# Shaping a minibinder for a DUF4258 domain-containing protein

The target is a DUF4258 domain-containing protein: MSGKDHVWLDDIIEAIQGGGVRITDHAYEEANADRLKFDEIYFSALLGEVIEEYQDDSPYPSVLIFGQTFGGDPIHSVWAYNETNRWAVLITVYRPDPNLWIGCKVRKR

The starting binder: MSRREYLAFLRRAARKIARIAKRNAERAKKYFDVFLTILGEIVPELKDLADEIKKELDSVSEEELGEYIMKKAEELEKKLAQ

Predicted complex (target, then binder):
């Protein structure tokens, strides 16, 4: 399926490679707080796995990607994709809290 | 980032992309191409080798792609270790 309401990992990867990435102020603050470098965040997405989809998000659908730092530590990043201009927005990024996540992939209820 | 962490990362990344190649060669070529582009920007000493690999990548057969990726990752590791 290819449509305006669905974000594919491949779309985000192409945006990252082409430099069509916007980082929100919130994502900047969270990356600094968790001591995550943006090159690690980009690679974590490239080699990562989409574990949740927020296709109803407005104005653009988004996905949660589980990936790893260079050292193998888990990180989560949330990316929105604007298909009109083919750019991605890093909405947030963090090291998943094991009190909130099972195996870094499944939310605790 | 220490050099040892980069070496371990390269090995892990190559294995993941080579696994993609078993199911979808075109996707694996795209991911490896993007990986090499970003790697060359972040680690300048690897840029020339990464660019050479990107040029060869289009001509690699589907059946050989997984082994090719692993072999080229080893070349990148050796260059980084110097």
């Amino acid at each position: 399926m290819s449509g305006k309401d669905h974000v594919w990992l491949d779309d985000i990867i192409e945006a990252i490679q082409g430099g069509g990435v916007r980082i929100t102020d919130h994502a900047y603050e969270e990356a600094n707080a968790d001591r995550l470098k943006f090159d690690e965040i980009y690679f974590s997405a490239l080699l990562g796995e989409v574990i949740e989809e927020y296709q109803d998000d407005s104005p653009y659908p988004s996905v949660l990607i589980f990936g790893q730092t260079f050292g193998g530590d888990p990180i989560h990043s949330v990316w929105a994709y604007n298909e009109t201009n083919r750019w991605a927005v890093l909405i947030t990024v963090y090291r998943p809290d094991p009190n909130l996540w099972i195996g870094c992939k499944v939310r605790k209820r | 980032m220490s050099r040892r962490e980069y070496l371990a990362f390269l090995r892990r990344a190559a294995r993941k992309i080579a696994r993609i190649a078993k199911r979808n060669a075109e996707r694996a070529k795209k991911y490896f191409d993007v990986f090499l582009t970003i790697l060359g920007e972040i680690v300048p000493e690897l840029k020339d080798l990464a660019d050479e690999i990107k040029k060869e990548l289009d001509s690699v057969s589907e059946e050989e792609l997984g082994e090719y990726i692993m072999k080229k990752a080893e070349e990148l590791e050796k260059k980084l270790a110097q």

All structures and effects on binding described here are predicted by computation, and none has been measured.

## Charged and aromatic contacts on the two helices

The first variant carries R27→N in binder helix 2, and predicted affinity decreases sharply. R27 forms a salt bridge with target D10, which the shorter, neutral asparagine cannot reproduce. That loss is a likely cause, although the variant cannot be placed reliably on the target. R27 stays.

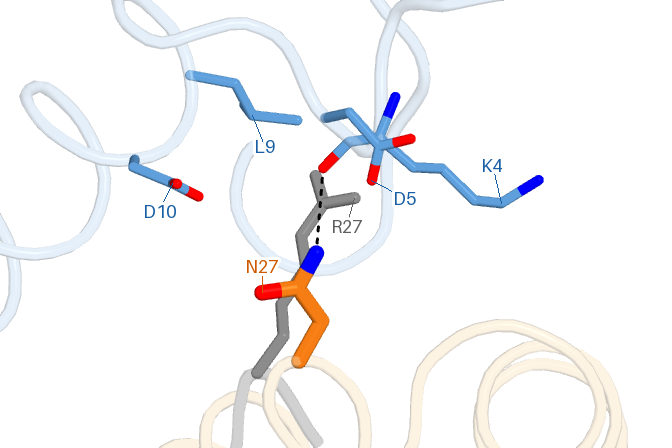
R27→N near target L9 and D10, with the old side chain in gray, the new one in orange and target residues in blue. These views use one predicted model apiece and draw its polar contacts as dashes; only those that persist from model to model count as bonds in the text.

Pairing M1→Q at the binder's N-terminus with Y31→F in helix 2 decreases predicted affinity. Originally, M1 rests on target F70, while Y31 lies against target L9, I13 and L46 and hydrogen-bonds to D10. Phenylalanine lacks the hydroxyl for that bond, but the new binding geometry is uncertain and neither mutation is tested alone. Both are dropped.

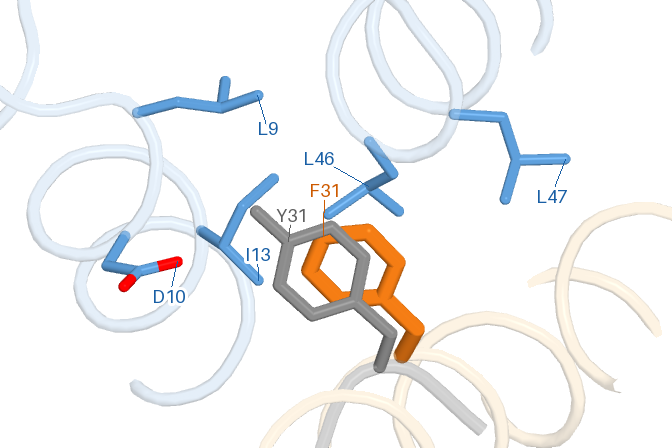
Y31→F among target L9, D10, I13 and L46.

With Y6→F and K16→V, both in helix 1, predicted affinity is essentially unchanged. Either ring at position 6 meets target F70, suggesting that the hydroxyl matters little. K16 only grazes target L47 and Q68, whereas valine settles against L47, without a net benefit for the pair. The starting design is retained.

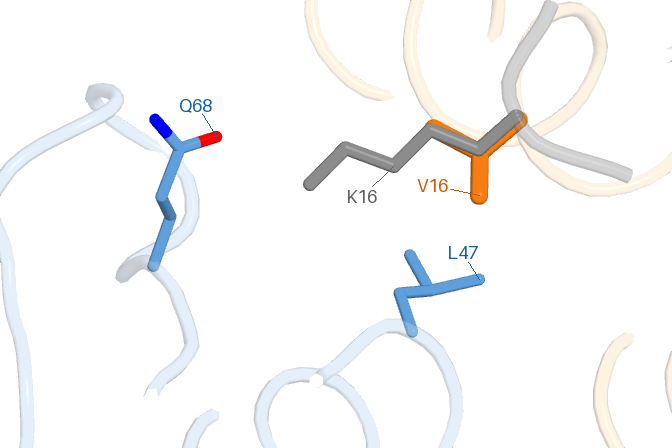
K16→V beside target L47 and Q68.

The next variant combines M1→A with A13→Q in helix 1, and predicted affinity decreases greatly. M1 contacts target F70 and A13 contacts target L47, but no dependable complex emerges after the mutations. Alanine may offer F70 too little surface, or glutamine may crowd L47. Neither is kept.

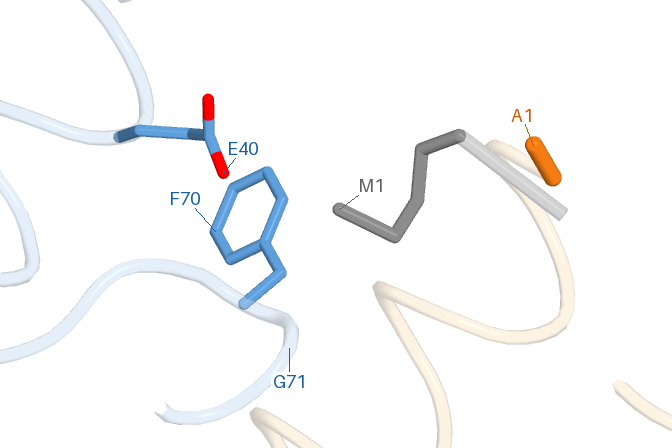
M1→A near target F70 and G71, with the variant superimposed on the earlier design's pose.

R12→L, in helix 1, decreases predicted affinity and is discarded. Arginine hydrogen-bonds to target Q68 and to the backbone of target F70. A leucine side chain can make neither bond, which plausibly explains the result, though the variant's placement is uncertain.

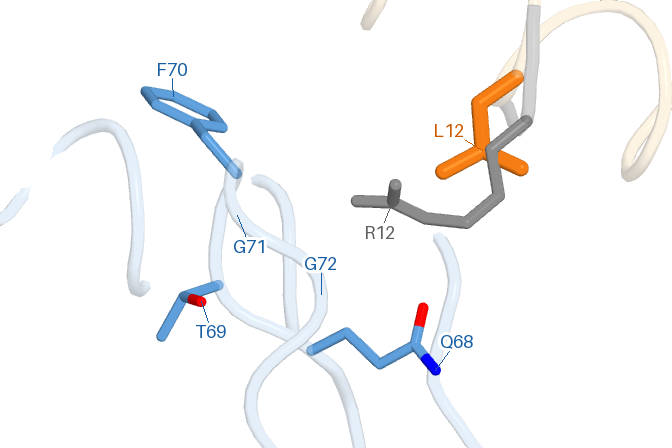
R12→L alongside target Q68, T69 and F70.

## Helix 2 against the target's D10–Q17 stretch

The mutation K30→M increases predicted affinity. Lysine lies against target E14 and forms a salt bridge with it, whereas methionine spreads across target D10, I13 and E14. Covering I13 and the carbon portions of the acidic residues seems worth more than the ion pair. This variant becomes the best design so far.

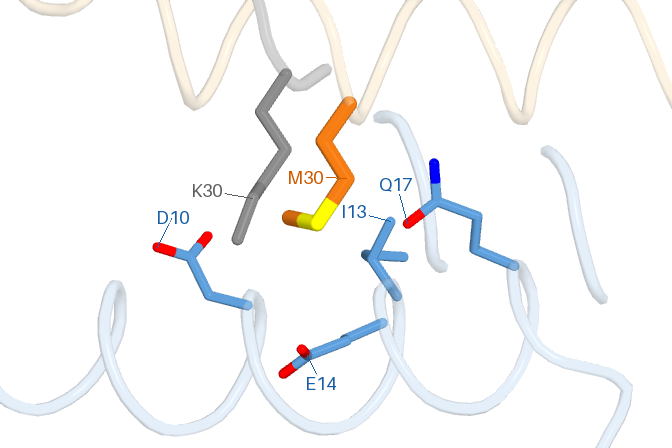
K30→M facing target D10, I13 and E14.

On that background, V34→A decreases predicted affinity. Valine reaches target I13, Q17 and L46, but alanine reaches only Q17, and binder I38 also loses contact with target D39. Removing two methyl groups probably leaves a hydrophobic patch underfilled, so V34 remains.

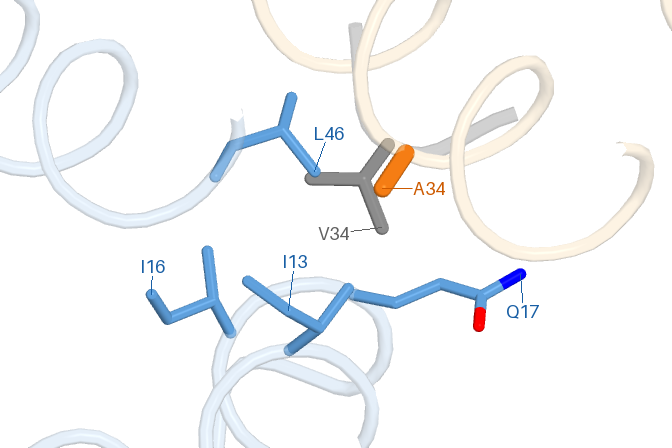
V34→A among target I13, Q17 and L46.

When R27→H is tried, predicted affinity decreases. Histidine still touches target D10, but a hydrogen bond replaces the salt bridge. Together with the asparagine result, this suggests that polarity alone is insufficient and that the site prefers a long, positively charged side chain. Arginine is retained.

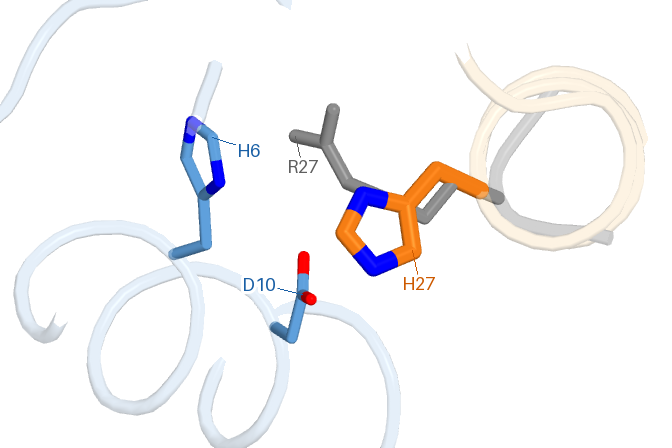
R27→H near target H6 and D10.

## Helix 2 around target F43 and L46

I38→L increases predicted affinity. Isoleucine contacts target D39 and F43, while leucine contacts Y42 and F43. The two side chains are isomers, so the gain probably comes from shape: branching farther from the backbone lets a nonpolar group exchange an acidic neighbor for an aromatic one. L38 joins M30 in the best design so far.

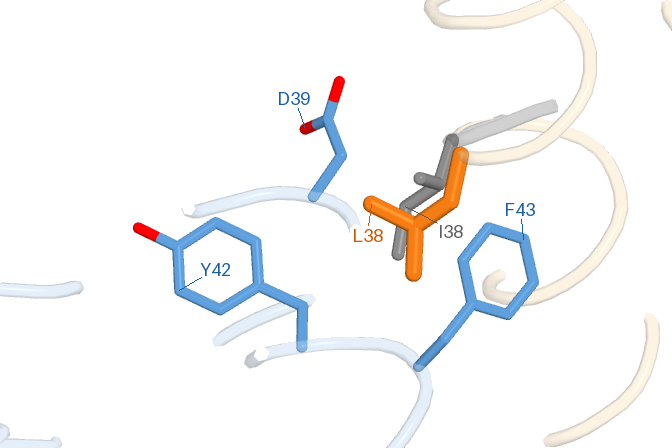
I38→L beside target D39, Y42 and F43.

At the same position, L38→M brings a large decrease in predicted affinity. Both residues touch target Y42 and F43, so the contacts do not explain the difference. The more flexible methionine may cost more to hold in place, but that is conjecture. Leucine stays.

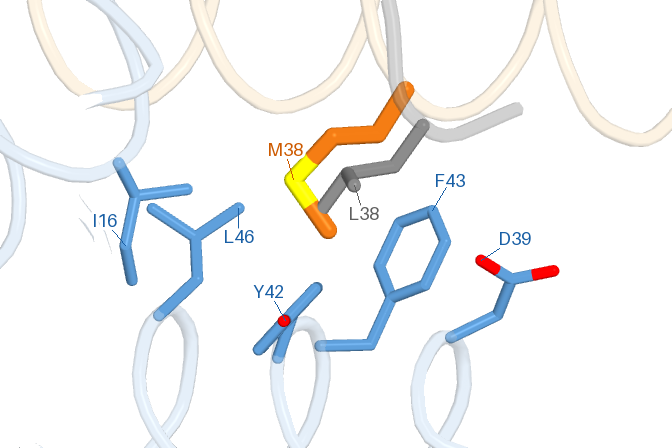
L38→M near target Y42, F43 and L46.

One helical turn away, F35→M also decreases predicted affinity steeply. Phenylalanine spans target F43 and L46, whereas methionine keeps only L46. The broad ring appears to supply aromatic packing with F43 that a slender chain cannot replace, and F35 is preserved.

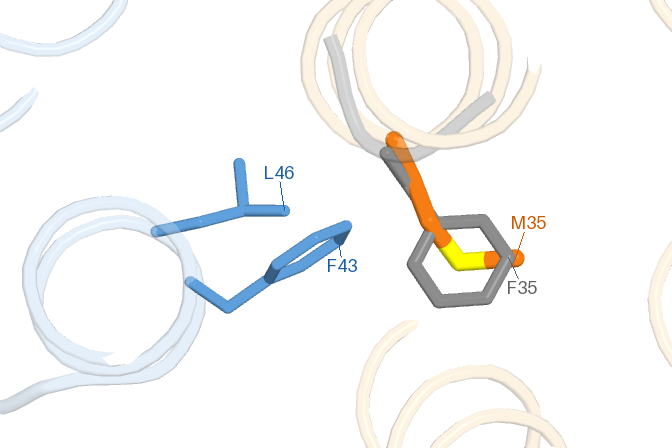
F35→M opposite target F43 and L46.

Making M30→Q and Y31→L together decreases predicted affinity sharply. Glutamine has no stable partner where methionine covers target D10, I13 and E14. Leucine keeps target L46 but gives up I13 and the hydrogen bond to D10. Elsewhere, binder A13 and L38 lose target L47 and Y42, respectively. Binder R12 gains a hydrogen bond to the target F70 backbone and binder E41 moves away from the like-charged target D39, evidently without compensating. The two mutations cannot be judged separately, and both are rejected.

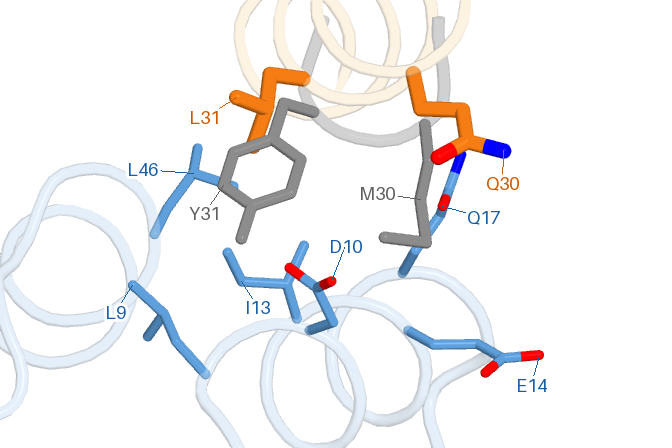
M30→Q and Y31→L with target D10, I13, E14 and L46.

For L38→V combined with E41→M, the decrease in predicted affinity is again large. The shorter valine retains target F43 but loses Y42. Replacing E41 removes a negative charge near target D39, yet methionine finds no lasting contact. Lost packing may outweigh any relief from repulsion, although the pairing leaves the cause open. The best design so far is unchanged.

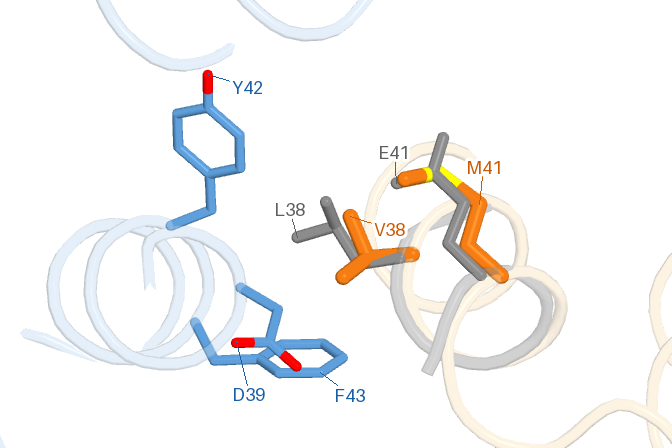
L38→V and E41→M near target D39, Y42 and F43.

## The N-terminus and the surface around target L46 and L47

The combination of M1→Q and A13→G increases predicted affinity greatly. M1 touches target F70 and G71, while glutamine keeps only F70. A13 presses against target L47, which glycine merely brushes. Meanwhile, binder E5 gains contact with target G71, and binder Y31 with target L9. Removing the methyl group may let the helices settle differently, but neither mutation can take the credit alone. Both are carried forward.

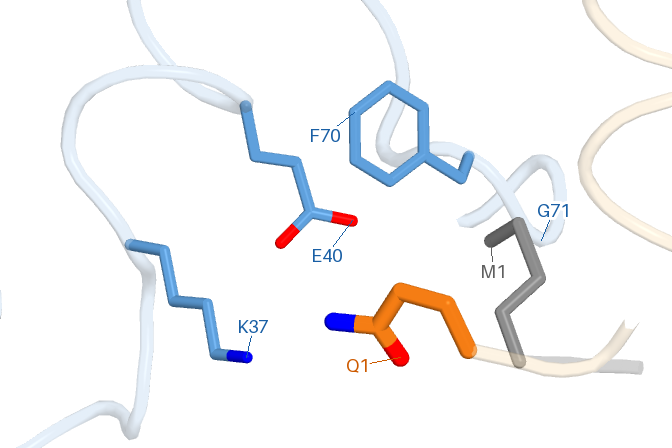
M1→Q beside target F70 and G71.

Y31→R leaves predicted affinity about the same. Arginine preserves the contacts with target L9, I13 and L46, turns the D10 hydrogen bond into a salt bridge and hydrogen-bonds to the L46 backbone. Other contacts shift too: binder K16 trades target L47 for a hydrogen bond to Q68, binder F35 reaches target L47, binder T37 bonds to target Q17, and binder L38 loses target Y42. Gains and losses apparently cancel, and Y31 stays.

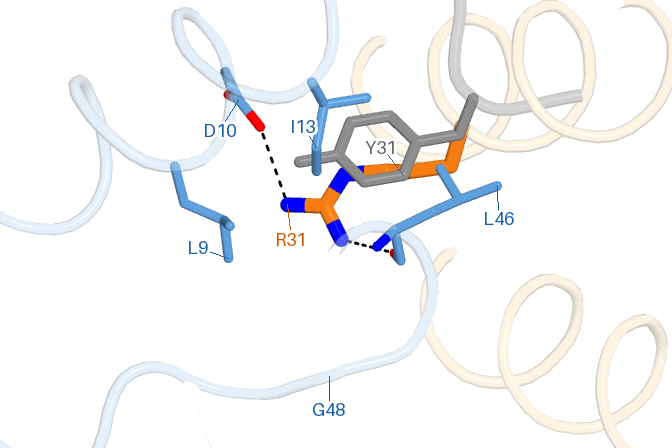
Y31→R among target L9, D10, I13 and L46.

With G13→W in helix 1, predicted affinity decreases drastically. Glycine makes only glancing contact with target L47, and the tryptophan variant has no trustworthy bound arrangement. The bulky indole probably prevents the helix from approaching the target, so glycine is kept.

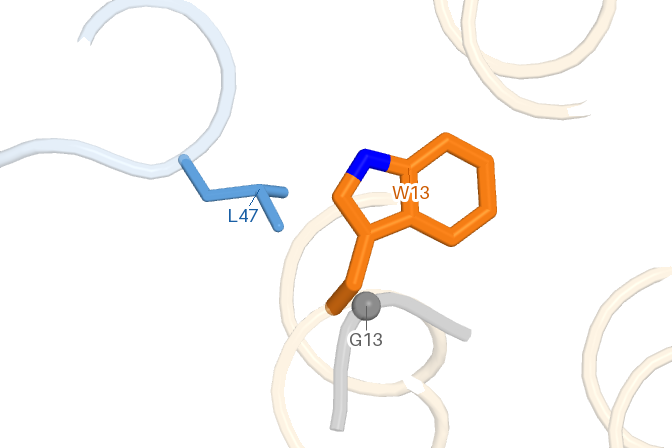
G13→W next to target L47.

## The interface as a whole

The best design overall carries M1→Q, A13→G, K30→M and I38→L, and its predicted affinity is far higher than that of the starting binder. Its interface is modelled with confidence.

The final sequence: QSRREYLAFLRRGARKIARIAKRNAERAKMYFDVFLTLLGEIVPELKDLADEIKKELDSVSEEELGEYIMKKAEELEKKLAQ

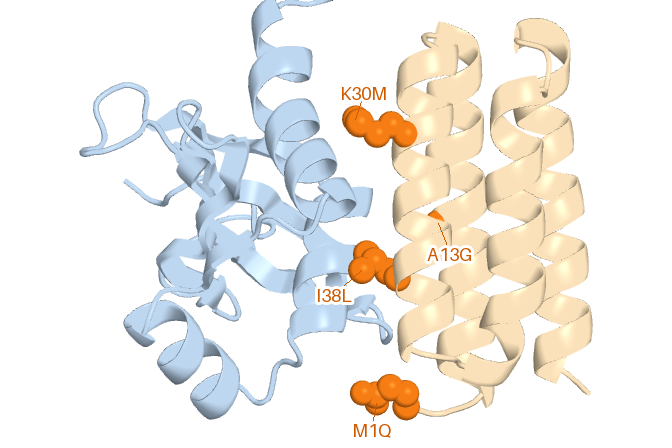
The final complex, with the target in pale blue, the binder in pale orange and side chains that differ from the start as orange spheres.

The predictions favor a closely fitted hydrophobic face on binder helix 2. Methionine at position 30 covers target I13 and its acidic neighbors, valine at 34 spans target I13 and L46, phenylalanine at 35 meets target F43 and L46, and leucine at 38 fits target Y42 and F43. Beside this face, target D10 is best served by arginine at binder position 27. Position 31 accepts tyrosine or arginine, both of which combine a sizable packing surface with a polar tip for D10.

On helix 1, the favored design places Y6, F9 and I17 over the patch formed by target F43, L47 and F70, although F9 and I17 are never varied. It keeps R12 as a hydrogen-bond donor, now to the backbone of target T69, and has glycine at position 13 together with glutamine at position 1.

The predictions argue against bulk at binder position 13, losing the arginine at 12 or 27, shrinking V34, and substituting methionine for F35 or L38. Methionine helps at position 30 yet hurts at 35 and 38, so hydrophobicity alone appears insufficient: each side chain also needs the shape that suits its part of the target.